# Mutating a nanobody against a Roseiflexus polymerase β-domain protein

The target is a protein from an unclassified Roseiflexus, annotated as a DNA polymerase β-domain region. The binder is a 117-residue nanobody, numbered sequentially along its chain rather than by an antibody scheme.

Target sequence: MTSVEIRINDVLGAEPGIAAVLLFGSAVRGRLRPDSDIDVATLFEHSAIPGIEERLALRQRLEEAVQRDVDLIVLNDAPTILAFQALRYGRLIACPRPRVYHEFVMRLVTEYADFKRIRKPIEDALIRRSMLQ

Starting nanobody: EVQLVESGGGLVQPGGSLRLSCVGSGRDISYYAMGWYRQAPGQEPEFLARIASSGYTDYADSVKGRFTISRDLAKSTVYLQMDYLKPEDTAVYYCNAYNNVRNEEAWGQGTQVTVSS

In silico complex, binder last:
Amino acid sequence: MTSVEIRINDVLGAEPGIAAVLLFGSAVRGRLRPDSDIDVATLFEHSAIPGIEERLALRQRLEEAVQRDVDLIVLNDAPTILAFQALRYGRLIACPRPRVYHEFVMRLVTEYADFKRIRKPIEDALIRRSMLQ
Amino acid sequence: EVQLVESGGGLVQPGGSLRLSCVGSGRDISYYAMGWYRQAPGQEPEFLARIASSGYTDYADSVKGRFTISRDLAKSTVYLQMDYLKPEDTAVYYCNAYNNVRNEEAWGQGTQVTVSS
């Protein structure tokens, strides 16, 4: 685990109800640059979902810890397509509450399948890739 | 490993105020959720207040409006301001630090608070 990943996990481990942490976006797509923005996706227990002010403070704290810009996504209320992309292209770097995470993933896949007109070819591809990784 | 030392306990009259301090050393406390708990003899431990790495605070219903958690990161210190103290607030008060991703937890030695006329 890289020092950046360690520092992200240190900050998020001190947030109540943290269930999972993923990295995604350009940091995951292969060519990782030292000065690139970091996309961080987080999942919380339902009772501990941070409000707007806490999310702003948390993003700032993460940026201080890693010394670069951070995009923070709270999966609990992210748009379904964005959440699905985070799971598809992201890498899980911490999972303190695995049951919460697995239940979220199952619900997200169902929601995505239910709302898409061309969902079957896309759903099959995404589920197969998620299961293999 | 983070080490915690509480201070500021003592004897106070009902309706009075007291401020507890918890000094952390060994590690940067900004990477920990810092909290206060209390335990009276023969009772279960009770959560009181917590401050996350982000600065977000939580309180138990029993102390909302009377107790305030805060921190001064430059002094590596977490505070519990206790106002309108009652005899039922009598207990040993403990400072706690944890990080759930690292599975780390530390406790202070405790400081006695006695509320009596």

The site centres on the end of a target helix (N9 to A14) and the loop that follows (E15 to I18). It is flanked by a second helix carrying E54, L58 and R61, and by a segment carrying A94 and P96. All structures and binding effects described here are computed, not measured.

Each variant is compared with the template, the best design up to that point, which is initially the starting nanobody.

## S30→R

If S30→R is made, binding to the target is likely to be poorer. Binder S30, in CDR1, hydrogen bonds to target R61, whereas the variant cannot be placed reliably on the target. Arginine brings both bulk and a like charge next to R61, and either could be responsible. The template is unchanged.

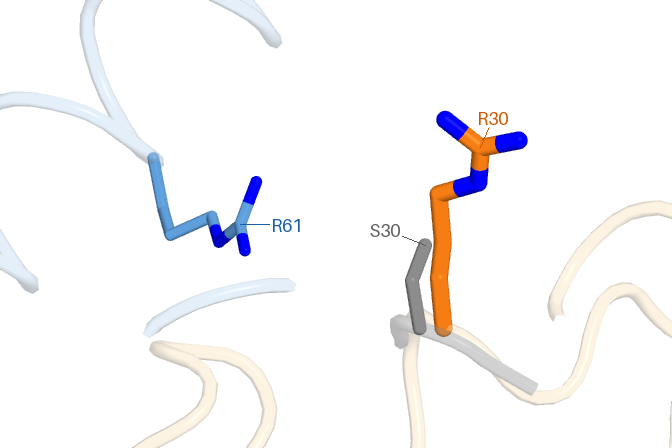
S30→R beside target R61, with the old side chain gray, the new one orange and target residues blue, as in all close-ups. Here and below, any dashes link polar atoms that lie close in one sampled model; the text goes by what most predictions agree on, which may be fewer bonds.

## S54→W

S54→W is instructive because it is predicted to impair binding severely. In CDR2, S54 hydrogen bonds to target E15 through both backbone and side chain, and rests against target A57 and L58. With tryptophan, no dependable binding mode emerges. The indole removes the hydroxyl and probably overfills the space, so serine stays.

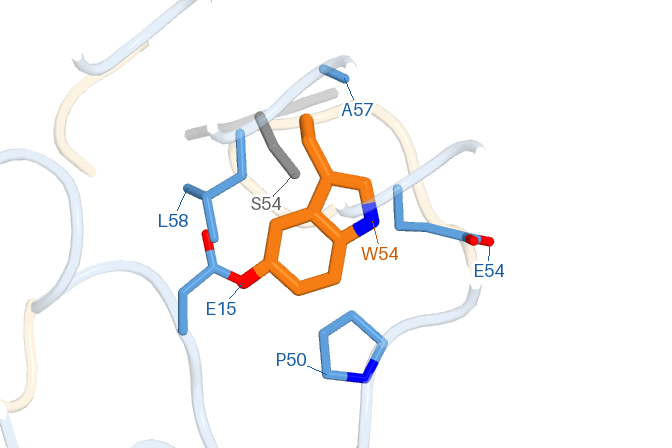
S54→W among target E15, P50, E54, A57 and L58.

## N100→D

N100→D: a much worse binder, by prediction. N100, in CDR3, forms a backbone-to-backbone hydrogen bond with target G13, while the aspartate variant has no well-defined docking position. Because the two side chains are nearly the same size, the likely cause is negative charge at a site that already holds target D10 and E15. The mutation is dropped.

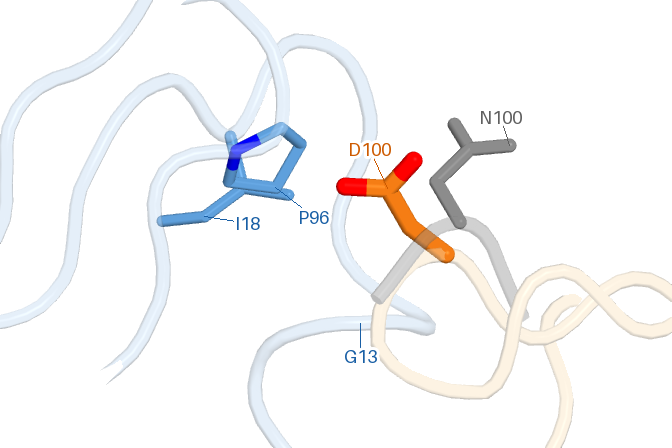
N100→D, overlaid on the earlier design's pose, with target G13, I18 and P96.

## A33→L

With A33→L, the modelled complex seems more tightly bound. Alanine at this CDR1 position touches only target A14, while leucine also reaches P16, plausibly covering more of this nonpolar patch. Binder S53 gains a backbone hydrogen bond to target E15, and binder N100 now contacts target P96. This variant becomes the template.

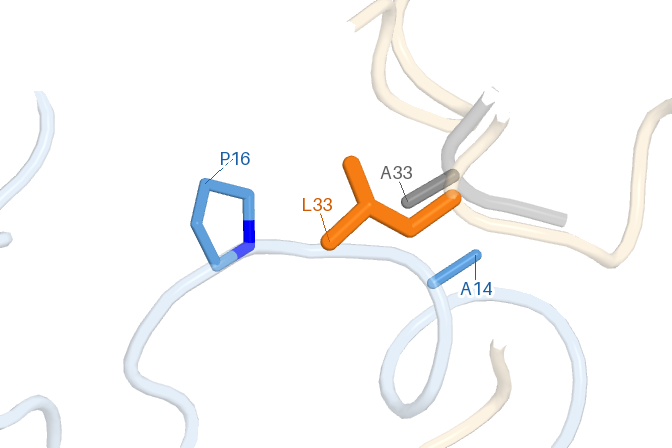
A33→L against target A14 and P16.

## Y56→R/T57→I

Relative to the template, Y56→R/T57→I strengthens the predicted association. Y56, in CDR2, merely lies against target E54. Arginine adds a salt bridge to that glutamate, a hydrogen bond to the backbone of target A48 and contact with target P16, although binder S54 loses touch with target A57.

Position 57 of the binder makes no lasting contact as either residue. The charge pairing is therefore the likelier explanation, but neither mutation is tested alone. Both enter the template.

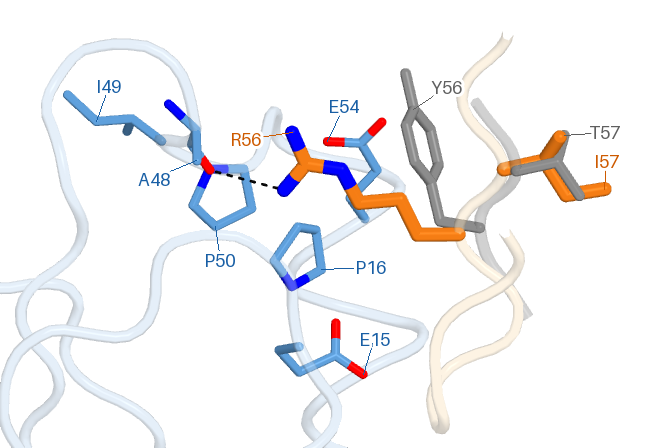
Y56→R/T57→I with target E15, P16, A48, I49, P50 and E54.

## Y32→W/R50→M/Y98→I

In the Y32→W/R50→M/Y98→I variant, the binder's computed hold on the target is far weaker. Before and after, CDR1 residue 32 grazes target A14, CDR2 residue 50 lies against target P16, and CDR3 residue 98 grazes target G13 and A14. Binder S53 trades its hydrogen bond to target R61 for bonds to E15 and the V11 backbone. These shifts do not clearly account for so large a loss, and none of the mutations is kept.

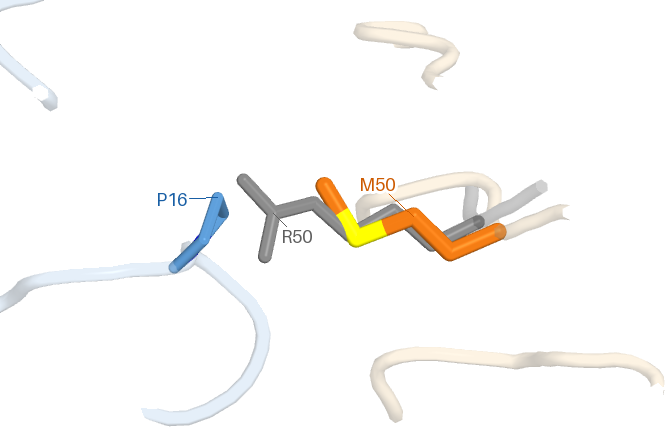
R50→M beside target P16.

## A52→G/N100→Y

If A52→G/N100→Y is made, binding is likely to be comparable. Binder Y100 keeps the backbone bond to target G13 and extends its contacts from P96 alone to G13, P16, I18, P96 and R97. In CDR2, glycine reduces the contact of A52 with target E15 to a light touch.

Binder S53 and S54 gain contacts, but binder R56 leaves target P16 and binder V101 leaves target P96. Gains and losses may cancel, so a larger footprint need not mean a better design. The template stands.

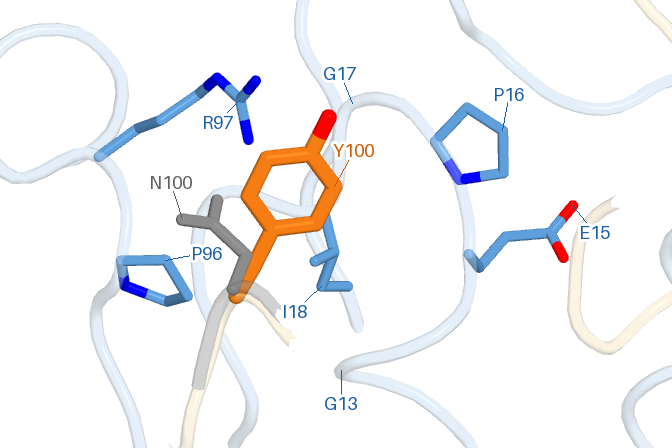
N100→Y with target G13, E15 to I18, P96 and R97.

## V101→R

V101→R deserves attention because it is expected to impair binding greatly. V101, in CDR3, nestles among target N9, G13, A94 and P96, and the arginine variant finds no convincing pose. A long, charged side chain probably suits this shallow, largely nonpolar recess poorly. Valine is retained.

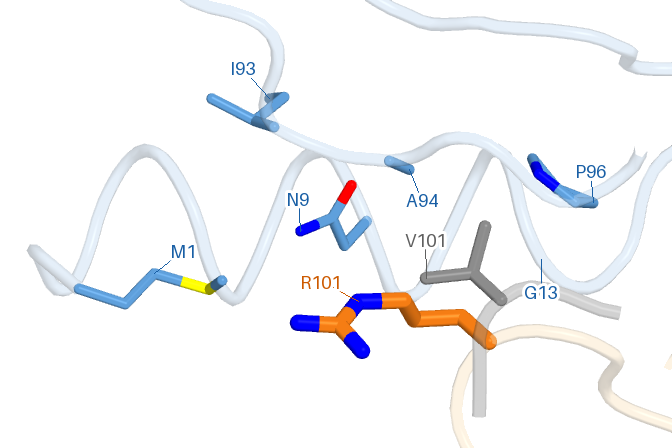
V101→R with target M1, N9, G13, I93, A94 and P96.

## S54→Y/V101→I

S54→Y/V101→I: a worse binder in the model. Binder I101 keeps the valine's contacts and adds target L12 and I18. Binder Y54 lies against target E15, E54, A57 and L58, but loses both of the serine's hydrogen bonds to E15.

Nearby, binder A52 loses contact with target E15, and binder S53 loses its backbone bonds to target A14 and E15. Together with the tryptophan result, this suggests that a ring at position 54 displaces CDR2. The isoleucine's own effect is unresolved, and neither mutation is adopted.

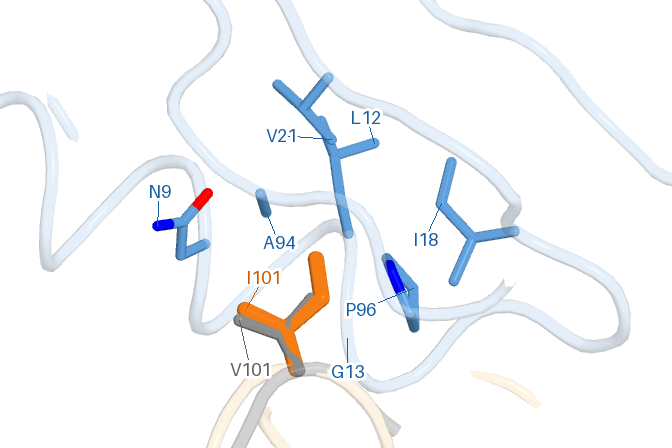
V101→I with target N9, L12, G13, I18, V21, A94 and P96.

## Y31→V/Y98→K/N100→Q

With Y31→V/Y98→K/N100→Q, the predicted complex seems more tightly bound. In CDR1, V31 keeps the tyrosine's contact with target D10 but not with V11. Binder K98, like the tyrosine, only brushes target G13 and A14.

Binder Q100 preserves the backbone bond to target G13 and exchanges contact with P96 for I18. It also adds hydrogen bonds to target R97 and to the backbones of G13 and E15. One extra methylene plausibly brings the neutral amide within reach of these partners, though the gain belongs to the three mutations jointly. All are carried into the template.

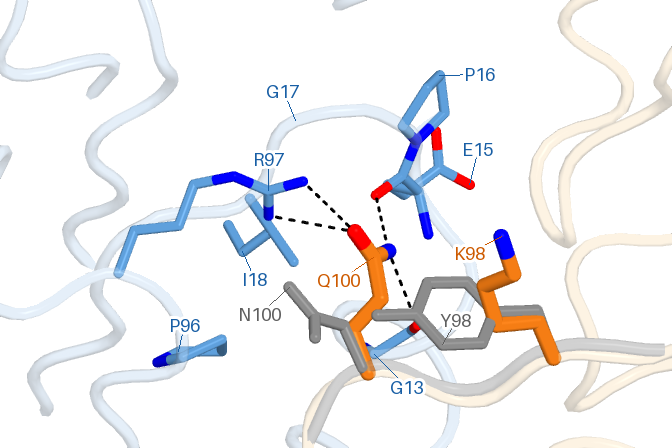
N100→Q and Y98→K with target G13, E15 to I18, P96 and R97.

## S30→F/L33→K/N99→S

Relative to the template, S30→F/L33→K/N99→S greatly weakens the computed association. In the template, the backbone of binder S30 bonds to target R61, and binder L33 covers target A14 and P16. N99, in CDR3, bonds to the target D10 backbone and touches G13.

The variant has no trustworthy pose. Added bulk at 30, charge on a nonpolar patch at 33 and shortened reach at 99 could each contribute. The template is kept.

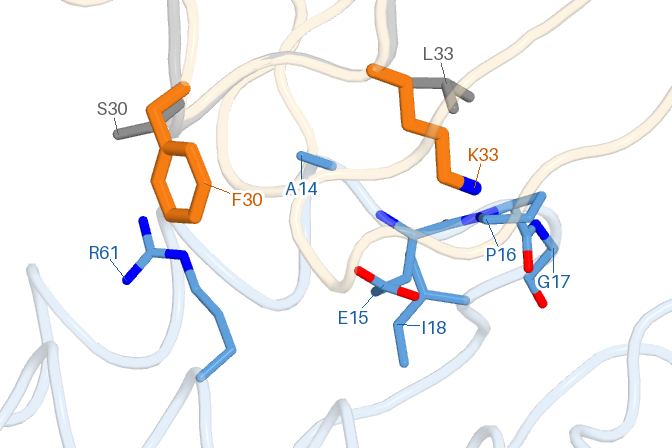
L33→K and S30→F, overlaid on the earlier design's pose, with target A14 to I18 and R61.

## S30→W/Y32→K

In the S30→W/Y32→K variant, the binder's hold is predicted to be much weaker. Binder W30 only skims target R61, losing the backbone hydrogen bond, and binder S53 loses its backbone bond to target E15. Binder residue 32 remains at the fringe of target A14.

Every variant with a large residue at 30 fares poorly, which suggests limited room. However, Y32 is also replaced in two strongly unfavorable variants and may support the loop. Both mutations are set aside.

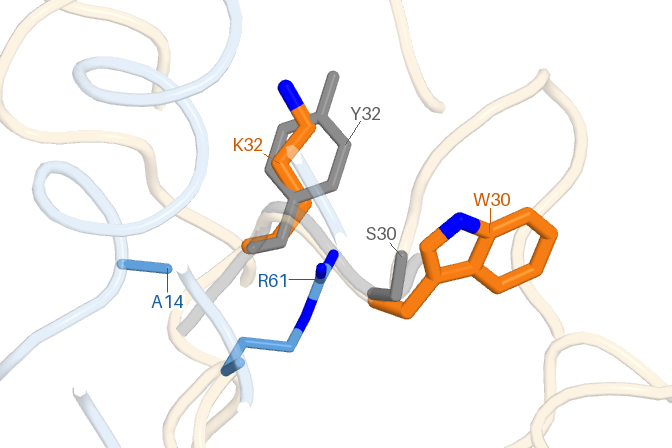
S30→W/Y32→K near target A14 and R61.

## L33→I

If L33→I is made, binding is likely to be poorer. Both isomers contact target A14 and P16. Binder A52 gains contact with target P16 and binder S53 with target A14, while binder R56 loses P16. The contacts offer no clear explanation, although branching nearer the backbone may worsen the fit. Leucine stays.

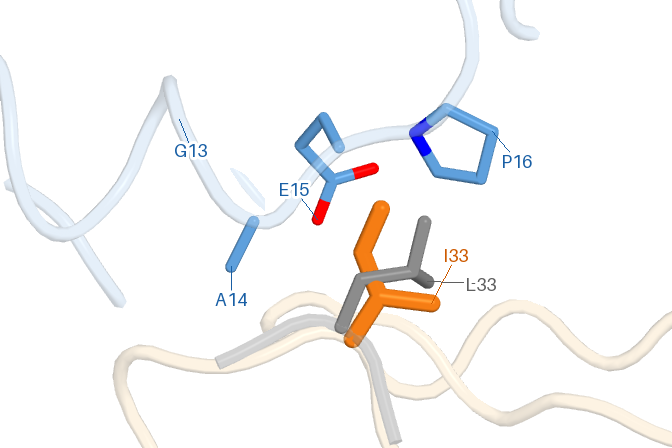
L33→I with target G13 to P16.

## D58→Y

D58→Y merits a look because it impairs modelled binding. D58, in CDR2, hardly reaches target P16, whereas tyrosine sits against it. Binder R56 in turn loses P16 and its salt bridge with target E54, gaining contact with target P50 and a bond to the I49 backbone. The ring appears to divert the arginine from a more valuable charge pair. The template is unchanged.

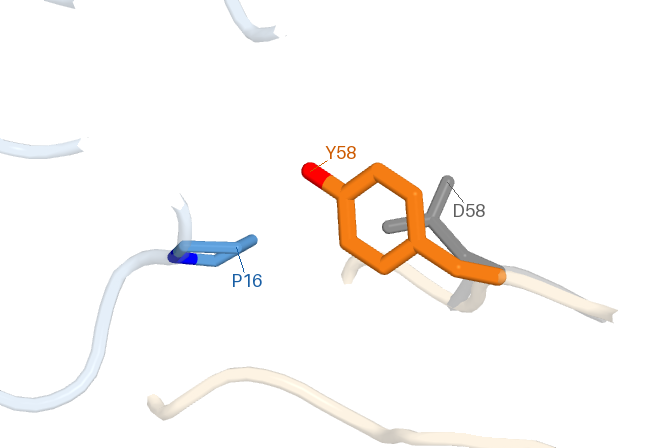
D58→Y beside target P16.

## V31→S/L33→A/Q100→F

V31→S/L33→A/Q100→F: a worse binder, as computed. Binder S31 loosens the contact with target D10, while binder A33 still touches target A14 and P16. Binder F100 keeps the backbone bond to target G13 and lies against E15 and P16, but forfeits the glutamine's other hydrogen bonds.

Binder R50 and R56 both leave target P16, and binder R71 approaches the like-charged target R61. The loss agrees with the earlier advantage of leucine over alanine at 33, but cannot be assigned to one mutation. The variant is not adopted.

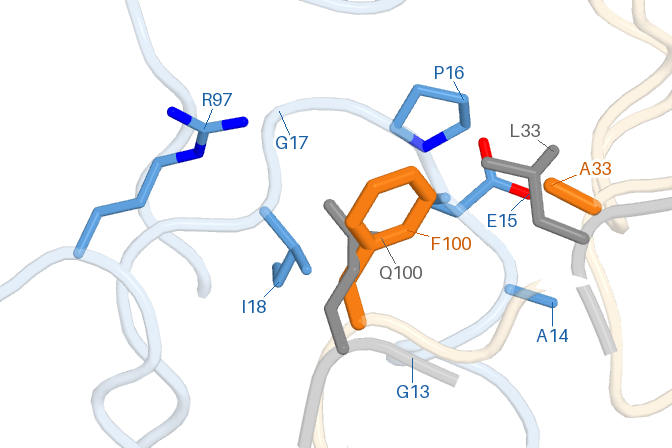
Q100→F and L33→A with target G13 to I18 and R97.

## The resulting design

The best design overall carries Y31→V/A33→L/Y56→R/T57→I/Y98→K/N100→Q. It is predicted to bind far better than the starting nanobody, with a confidently modelled interface.

Final sequence: EVQLVESGGGLVQPGGSLRLSCVGSGRDISVYLMGWYRQAPGQEPEFLARIASSGRIDYADSVKGRFTISRDLAKSTVYLQMDYLKPEDTAVYYCNAKNQVRNEEAWGQGTQVTVSS

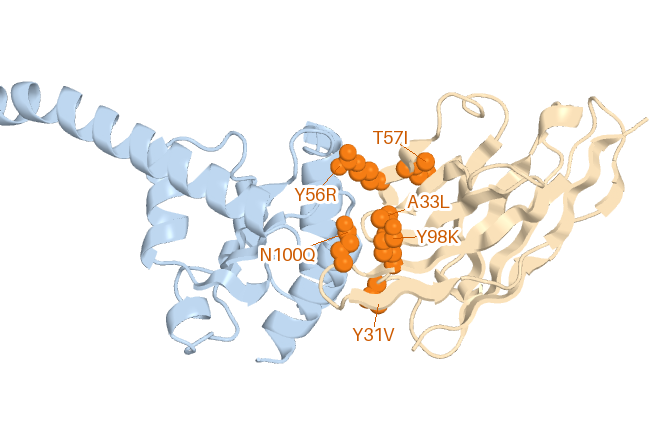
The final complex, with the target pale blue, the binder pale orange and side chains that differ from the start shown as orange spheres.

## What the target asks of a binder

The predictions favor hydrogen bonding along target G13 to E15, supplied by binder S53, S54 and residue 100. At 100 they favor a neutral side chain, with glutamine in the best design. Small serines at binder 30 and 53 engage target R61.

Nonpolar contact is best served by leucine at binder 33, over target A14 and P16, and by a compact aliphatic residue at 101, beside target G13 and A94. Around the edge, binder R56 pairs with target E54, binder R102 pairs with target D10, and binder N99 bonds to the D10 backbone. S53 and R102 are never mutated, so their importance is inferred from contacts alone.

The predictions disfavor large side chains at binder 30 and 54, isoleucine at 33, aspartate at 100, arginine at 101 and tyrosine at 58. Added packing appears to be a poor trade when it costs the hydrogen bonds to target E15 or the salt bridge to target E54.